User: The target is a DinB family protein from Persicobacteraceae.

Target sequence: MKTKSVSIELFKQLLFVCDQIGEKAFTDKLEILSGSTIGQHIRHIVEFYDCLMRSSETGSLCYDKRAHDKSLESDMGKMVAKIHELNGWLGSLESDKTLELEIAYPLSGVDKEKMGTSVLREIVYNIEHMIHHMAIIKIGLNQSFPDLKLPAHFGVAQSTVVYQMQN

Starting minibinder: QPPNRRELPATLNGRTATLHVRLDDDDDEDLEDLFEEIRERVEEIAGAPSEAALAAQAYRRAAEVAKESGGKRVKTFYIQEN

Structure prediction before any mutation:
């Protein structure tokens, strides 16, 4: 189950960043990010994973119905607690589990669509989603903390990392 | 380094590691007893099924110790293996 190991490693990179920049920078609005904060990007990541974690108990997954907790973007200690909760859940996964995914398309008059998925398939999606937010976070970090040594391949897609290593 | 942050050497499941701990308290209080208690309580963890489960348990132990010590909070926490 390599997908959960990738998720855990990426969350460890986010914990390292939180520790290095501190809570003030975590909450600072950044013009280069159109006024968003590093905390807001991490909150989006963890709320998607949290939605998946809770759905693994119920069998039904809908990211549009995910819980929102704005304190995660302003209270870095609470964000760190949530990341460790998610890592504990990821570390406890022993096998895949089927889920019913509900998707709403932004089309007028269209009912929500339901389809089969699985916990591991959704972790693959969440890895890509996390990496996209990490790439945005990297832009902010490069501006605000130009001397910070980020972990290798921070915010780089897994397929891009494989290609770079082969060439 | 800030007085509310420490790198704590620890032995976890027979292996050496470093606990990277930052507390919420910004005062120049003497926090050495609190950090030592965190290290000791985290070292008591046994039988964690994975590195991630160990880190999650260690975080919860550190958070409990900080709360017991005047309602302090853990701001950041992670484990680095040596």
């Amino acid at each position: 189950m390599k997908t959960k190991s990738v998720s855990i490693e990426l969350f460890k990179q986010l914990l390292f960043v939180c520790d290095q920049i501190g809570e003030k920078a975590f909450t600072d609005k950044l013009e280069i990010l159109s006024g968003s904060t590093i905390g807001q990007h991490i909150r989006h990541i963890v709320e998607f994973y949290d939605c998946l974690m809770r759905s693994s108990e119920t069998g039904s997954l809908c990211y549009d119905k995910r819980a929102h907790d704005k304190s995660l973007e302003s209270d870095m200690g609470k964000m760190v607690a949530k990341i460790h909760e998610l890592n504990g859940w990821l570390g406890s996964l022993e096998s895949d589990k089927t889920l019913e995914l509900e998707i709403a398309y932004p089309l007028s008059g269209v009912d929500k669509e339901k389809m089969g998925t699985s916990v591991l398939r959704e972790i693959v999606y969440n890895i890509e989603h996390m990496i996209h937010h990490m790439a945005i976070i990297k832009i902010g970090l490069n501006q605000s903390f130009p001397d910070l040594k980020l972990p290798a391949h921070f915010g780089v897609a897994q397929s891009t990392v494989v290609y770079q290593m082969q060439n | 380094q800030p007085p509310n942050r420490r790198e704590l050497p620890a032995t976890l499941n027979g292996r050496t590691a470093t606990l990277h701990v930052r507390l919420d308290d910004d005062d120049d209080e003497d926090l050495e007893d609190l950090f030592e208690e965190i290290r000791e309580r985290v070292e008591e963890i046994a039988g964690a099924p994975s590195e991630a489960a160990l880190a999650a348990q260690a975080y919860r132990r550190a958070a409990e110790v900080a709360k017991e010590s005047g309602g302090k909070r853990v701001k950041t926490f992670y484990i680095q293996e040596n």

All structures and changes in binding here come from prediction, not measurement. Is the A53E/A56S variant predicted to outperform the starting design?

Reply: Yes, it is predicted to bind better and becomes the template. In the binder's second helix, Ala53 has no steady contact and Ala56 only grazes target His84 and Gly88. Now Glu53 rests against target Gly91, while Ser56 hydrogen-bonds to the His84 backbone and touches Asn87. Binder Glu51 gains a salt bridge to target Lys12, though the third strand loses some contacts. Neither mutation can be credited alone.

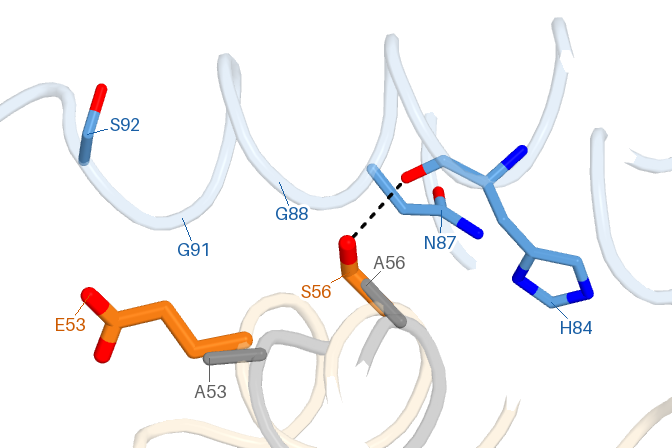
A53E/A56S near target His84, Asn87 and Gly91, with old side chains gray, new ones orange and target residues blue. The close-ups each come from a single predicted structure, whose polar contacts are dashed; the text follows the consensus of the predictions, so the two can differ.

User: Does K75R hurt or help binding?

Reply: It hurts predicted binding, so the template stays. Lys75, in the binder's third strand, pairs with target Glu23 and lies against it and Met76. Arginine forms salt bridges to both Glu23 and Asp75 but loses that packing, which may matter more than another charge pair.

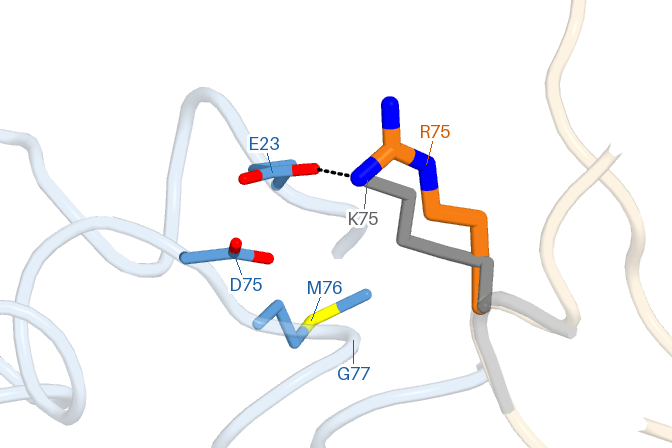
K75R beside target Glu23, Asp75 and Met76.

User: Which way does R73N shift affinity?

Reply: Neither way; predicted affinity is about the same, and the template stands. The binder loop loses Arg73's salt bridge to target Asp75, and asparagine finds no steady partner. Binder Lys75 leaves target Met76 and picks up Asp75, perhaps compensating.

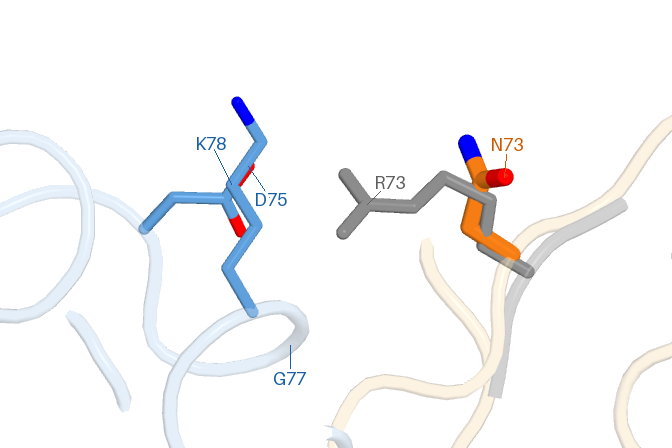
R73N near target Asp75, Gly77 and Lys78.

User: Does T76Y outperform the template?

Reply: No, it is predicted to underperform badly and is dropped. Thr76, in the binder's third strand, fits against target Cys18, Asp19 and Val80 and hydrogen-bonds to Asp19. Tyrosine touches Leu15 and Asp19 without that bond, and binder Tyr78 loses target Leu15 and Phe16. The large ring probably crowds its neighbor.

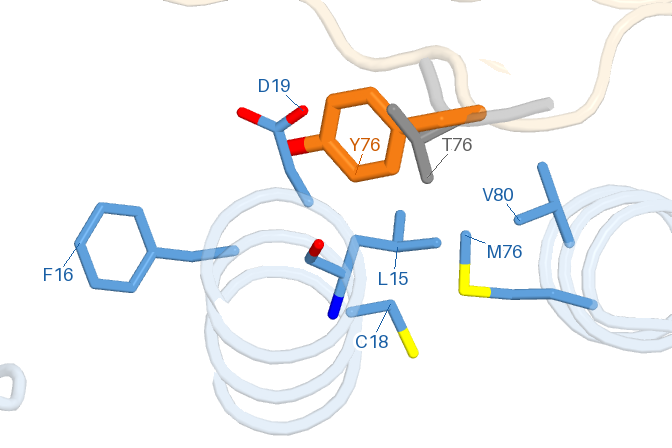
T76Y among target Leu15, Cys18, Asp19 and Val80.

User: Does S50R hurt or help?

Reply: It hurts modelled binding, so serine stays. In a binder loop, Ser50 just brushes target Gly91. Arginine brings its positive charge near target Lys4, and the two likely repel.

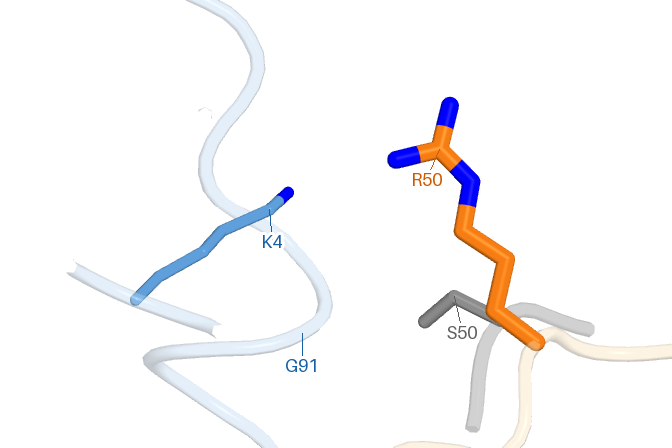
S50R near target Lys4 and Gly91.

User: In which direction does E53D move affinity?

Reply: Downward; affinity is expected to drop, and the binder keeps Glu53. Both acids touch target Gly91, so that contact doesn't explain the result. With the shorter aspartate, binder Lys75 also trades its packing against target Glu23 and Met76 for a salt bridge to Asp75.

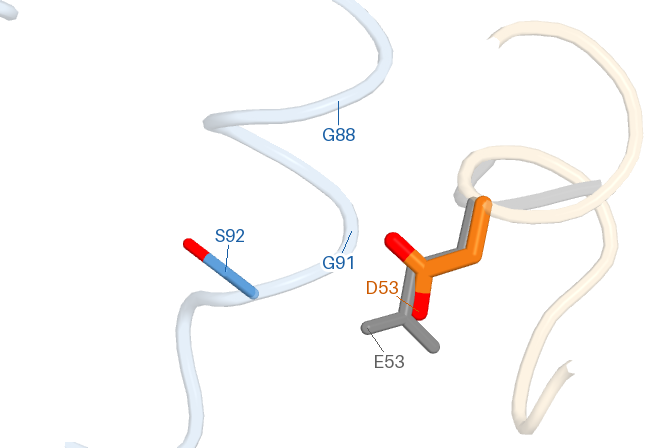
E53D beside target Gly88, Gly91 and Ser92.

User: Does R22P bind better than the template?

Reply: No, it is predicted to bind far worse and is discarded. Arg22, in the binder's second strand, holds target Asp19 through a salt bridge and a hydrogen bond to its backbone. With proline, the binder cannot be placed reliably. Proline lacks both the charge and a backbone NH, so it may also disturb the strand.

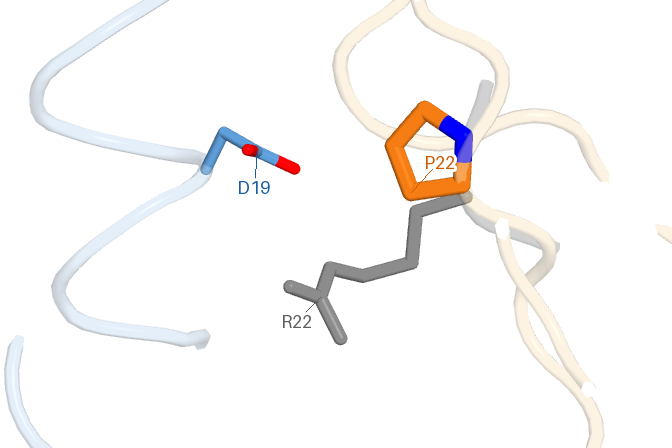
R22P next to target Asp19.

User: Does Y59W/R73H hurt or help?

Reply: The pair hurts predicted binding, and neither is kept. Tyr59, on the binder's second helix, covers target Val80, Ala81 and His84; tryptophan retains only the last two. Binder His73 loses the salt bridge to target Asp75, while Thr76 replaces Lys75 against target Met76. A poorer ring fit is plausible, but Y59W is not isolated here.

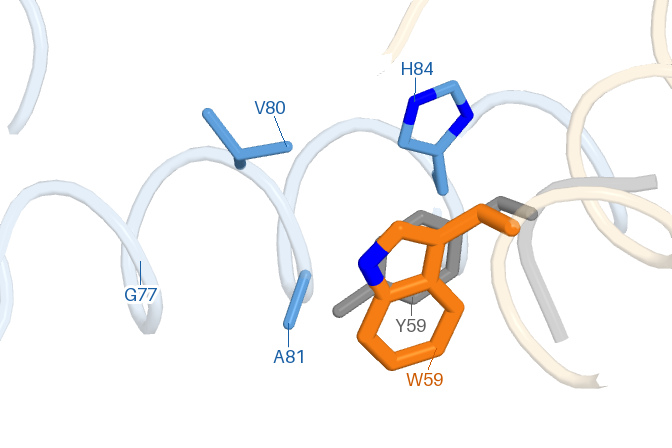
Y59W against target Val80, Ala81 and His84.

User: How does E53D/Y78R shift affinity?

Reply: Steeply downward in the prediction, so the template is unchanged. Binder Glu53 touches target Gly91, and Tyr78, on the third strand, lies across target Lys12, Leu15, Phe16 and Asp19. The variant has no dependable bound arrangement. Since E53D alone costs less, the further loss probably comes from putting arginine on a partly hydrophobic patch.

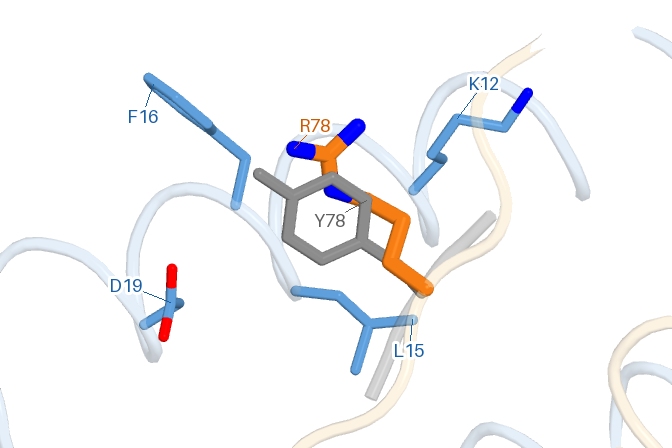
Y78R laid onto the template's pose, near target Lys12, Leu15, Phe16 and Asp19.

User: Does A52G outperform the template?

Reply: Yes, it is predicted to bind better and becomes the new template. Ala52, in the binder's second helix, rests on target Ile8, whereas glycine only skims Ile8, Asn87, Gly88 and Gly91. Its neighbors gain: binder Glu51 reaches Ile8, and Ser50 settles against Gly91, hydrogen-bonding to its backbone. Removing the methyl group may let this segment sit closer.

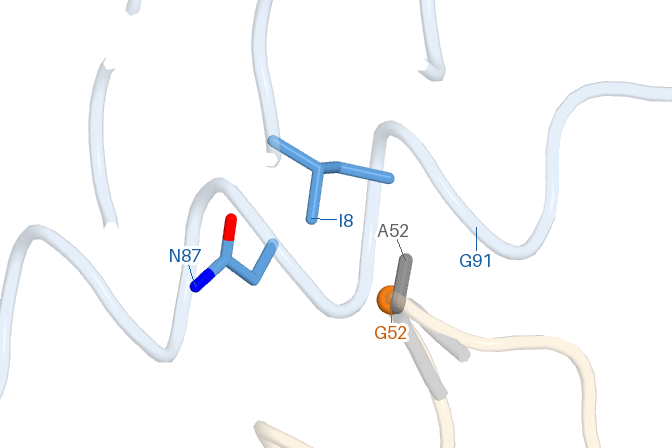
A52G near target Ile8, Asn87 and Gly91.

User: Does R5Y/R22Y hurt or help?

Reply: It hurts computed binding greatly and is set aside. These arginines, on the binder's first and second strands, both form salt bridges with target Asp19. Tyr5 still touches and hydrogen-bonds to it, but Tyr22 makes no lasting contact. Binder Thr76 and Ile79 also lose their hydrogen bonds to the target. Stripping positive charge from around Asp19 is the likely cause, though each mutation's share is unknown.

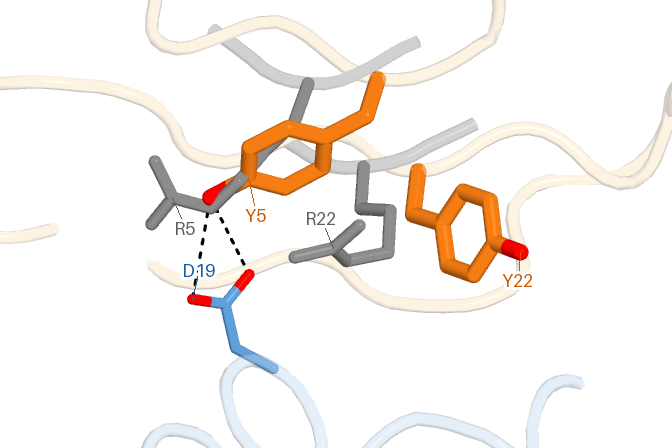
R5Y/R22Y around target Asp19.

User: Which way does S56L/R73K move affinity?

Reply: Downward; predicted affinity falls sharply, and neither mutation is kept. In the template, binder Ser56 hydrogen-bonds to the backbone of target His84, and Arg73 pairs with target Asp75. The variant has no trustworthy placement, so its contacts cannot show which change matters.

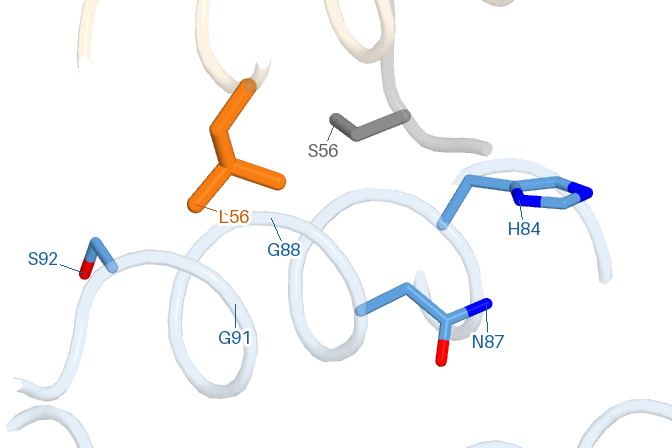
S56L laid onto the template's pose, near target His84, Asn87 and Gly88.

User: Does S56M outperform the template?

Reply: No, they are predicted to perform alike, so the binder keeps Ser56. Methionine gives up the hydrogen bond but lies against target His84 and Gly88, while binder Glu53 loses touch with target Ser92. The new packing seems to offset those losses.

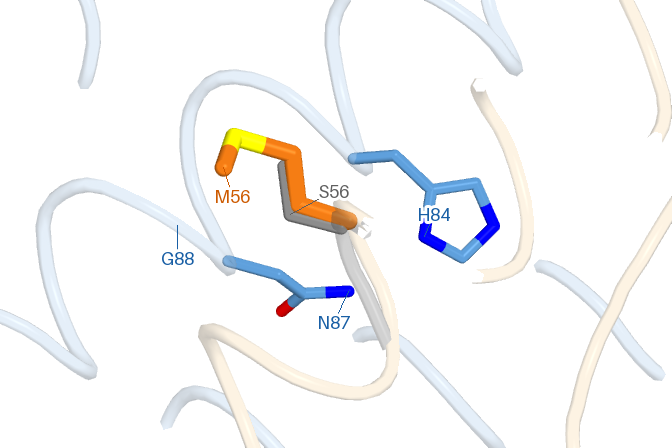
S56M beside target His84, Asn87 and Gly88.

User: Does R73K alone hurt or help?

Reply: Neither, by prediction, and the template stays. Lysine fails to keep the salt bridge to target Asp75, which thus appears dispensable. This points to S56L as the trouble in the S56L/R73K step. Given that methionine is tolerated, leucine's branched shape is a likelier cause than size alone.

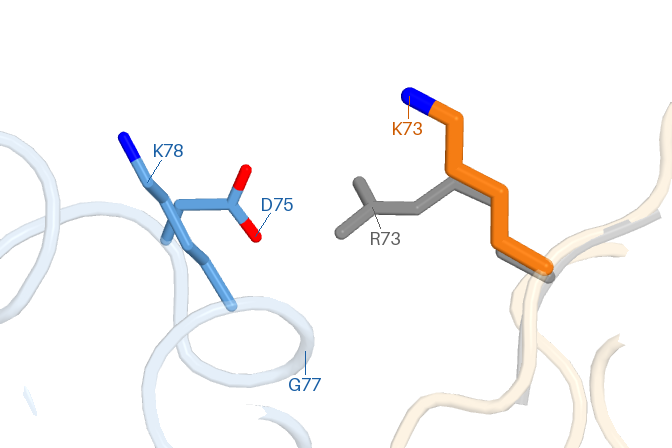
R73K near target Asp75, Gly77 and Lys78.

User: In which direction does R73F/T76N shift affinity?

Reply: Neither; affinity is expected to stay about level, and the pair is not adopted. Binder Phe73 loses target Asp75, which binder Lys75 takes up. Asn76 exchanges threonine's hydrogen bond to target Asp19 for one to the Leu15 backbone, and touches Asp19 and Val80. A compact polar residue appears to fit where tyrosine does not.

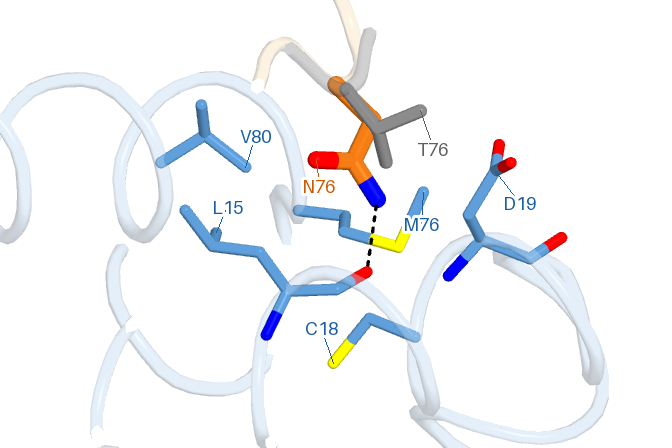
T76N among target Leu15, Cys18, Asp19 and Val80.

User: Which design is best overall, and what does this target want?

Reply: The best carries A52G/A53E/A56S and is predicted to bind far better than the start, with a confidently modelled interface.

Final sequence: QPPNRRELPATLNGRTATLHVRLDDDDDEDLEDLFEEIRERVEEIAGAPSEGELASQAYRRAAEVAKESGGKRVKTFYIQEN

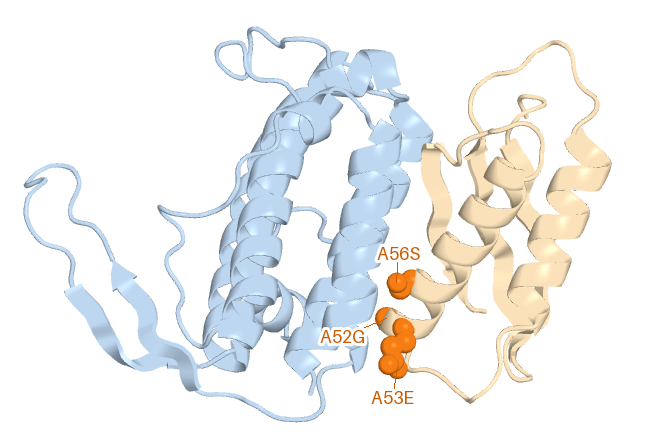
The whole final complex, with the target pale blue, the binder pale orange and side chains that differ from the start as orange spheres.

The predictions favor surrounding target Asp19 with positive charge from binder Arg5 and Arg22, plus a compact hydrogen-bonding residue at 76. They favor tyrosine at binder 78, over target Leu15 and Phe16, and probably at 59, over Val80, Ala81 and His84. Lysine suits binder 75, beside target Glu23 and Met76, while 73 tolerates several side chains.

Along the binder's second helix, they favor glycine at 52, glutamate over aspartate at 53, and serine or flexible methionine at 56. They disfavor proline at 22, arginine at 50 or 75 and a bulky ring at 76, and by inference leucine at 56 and arginine at 78.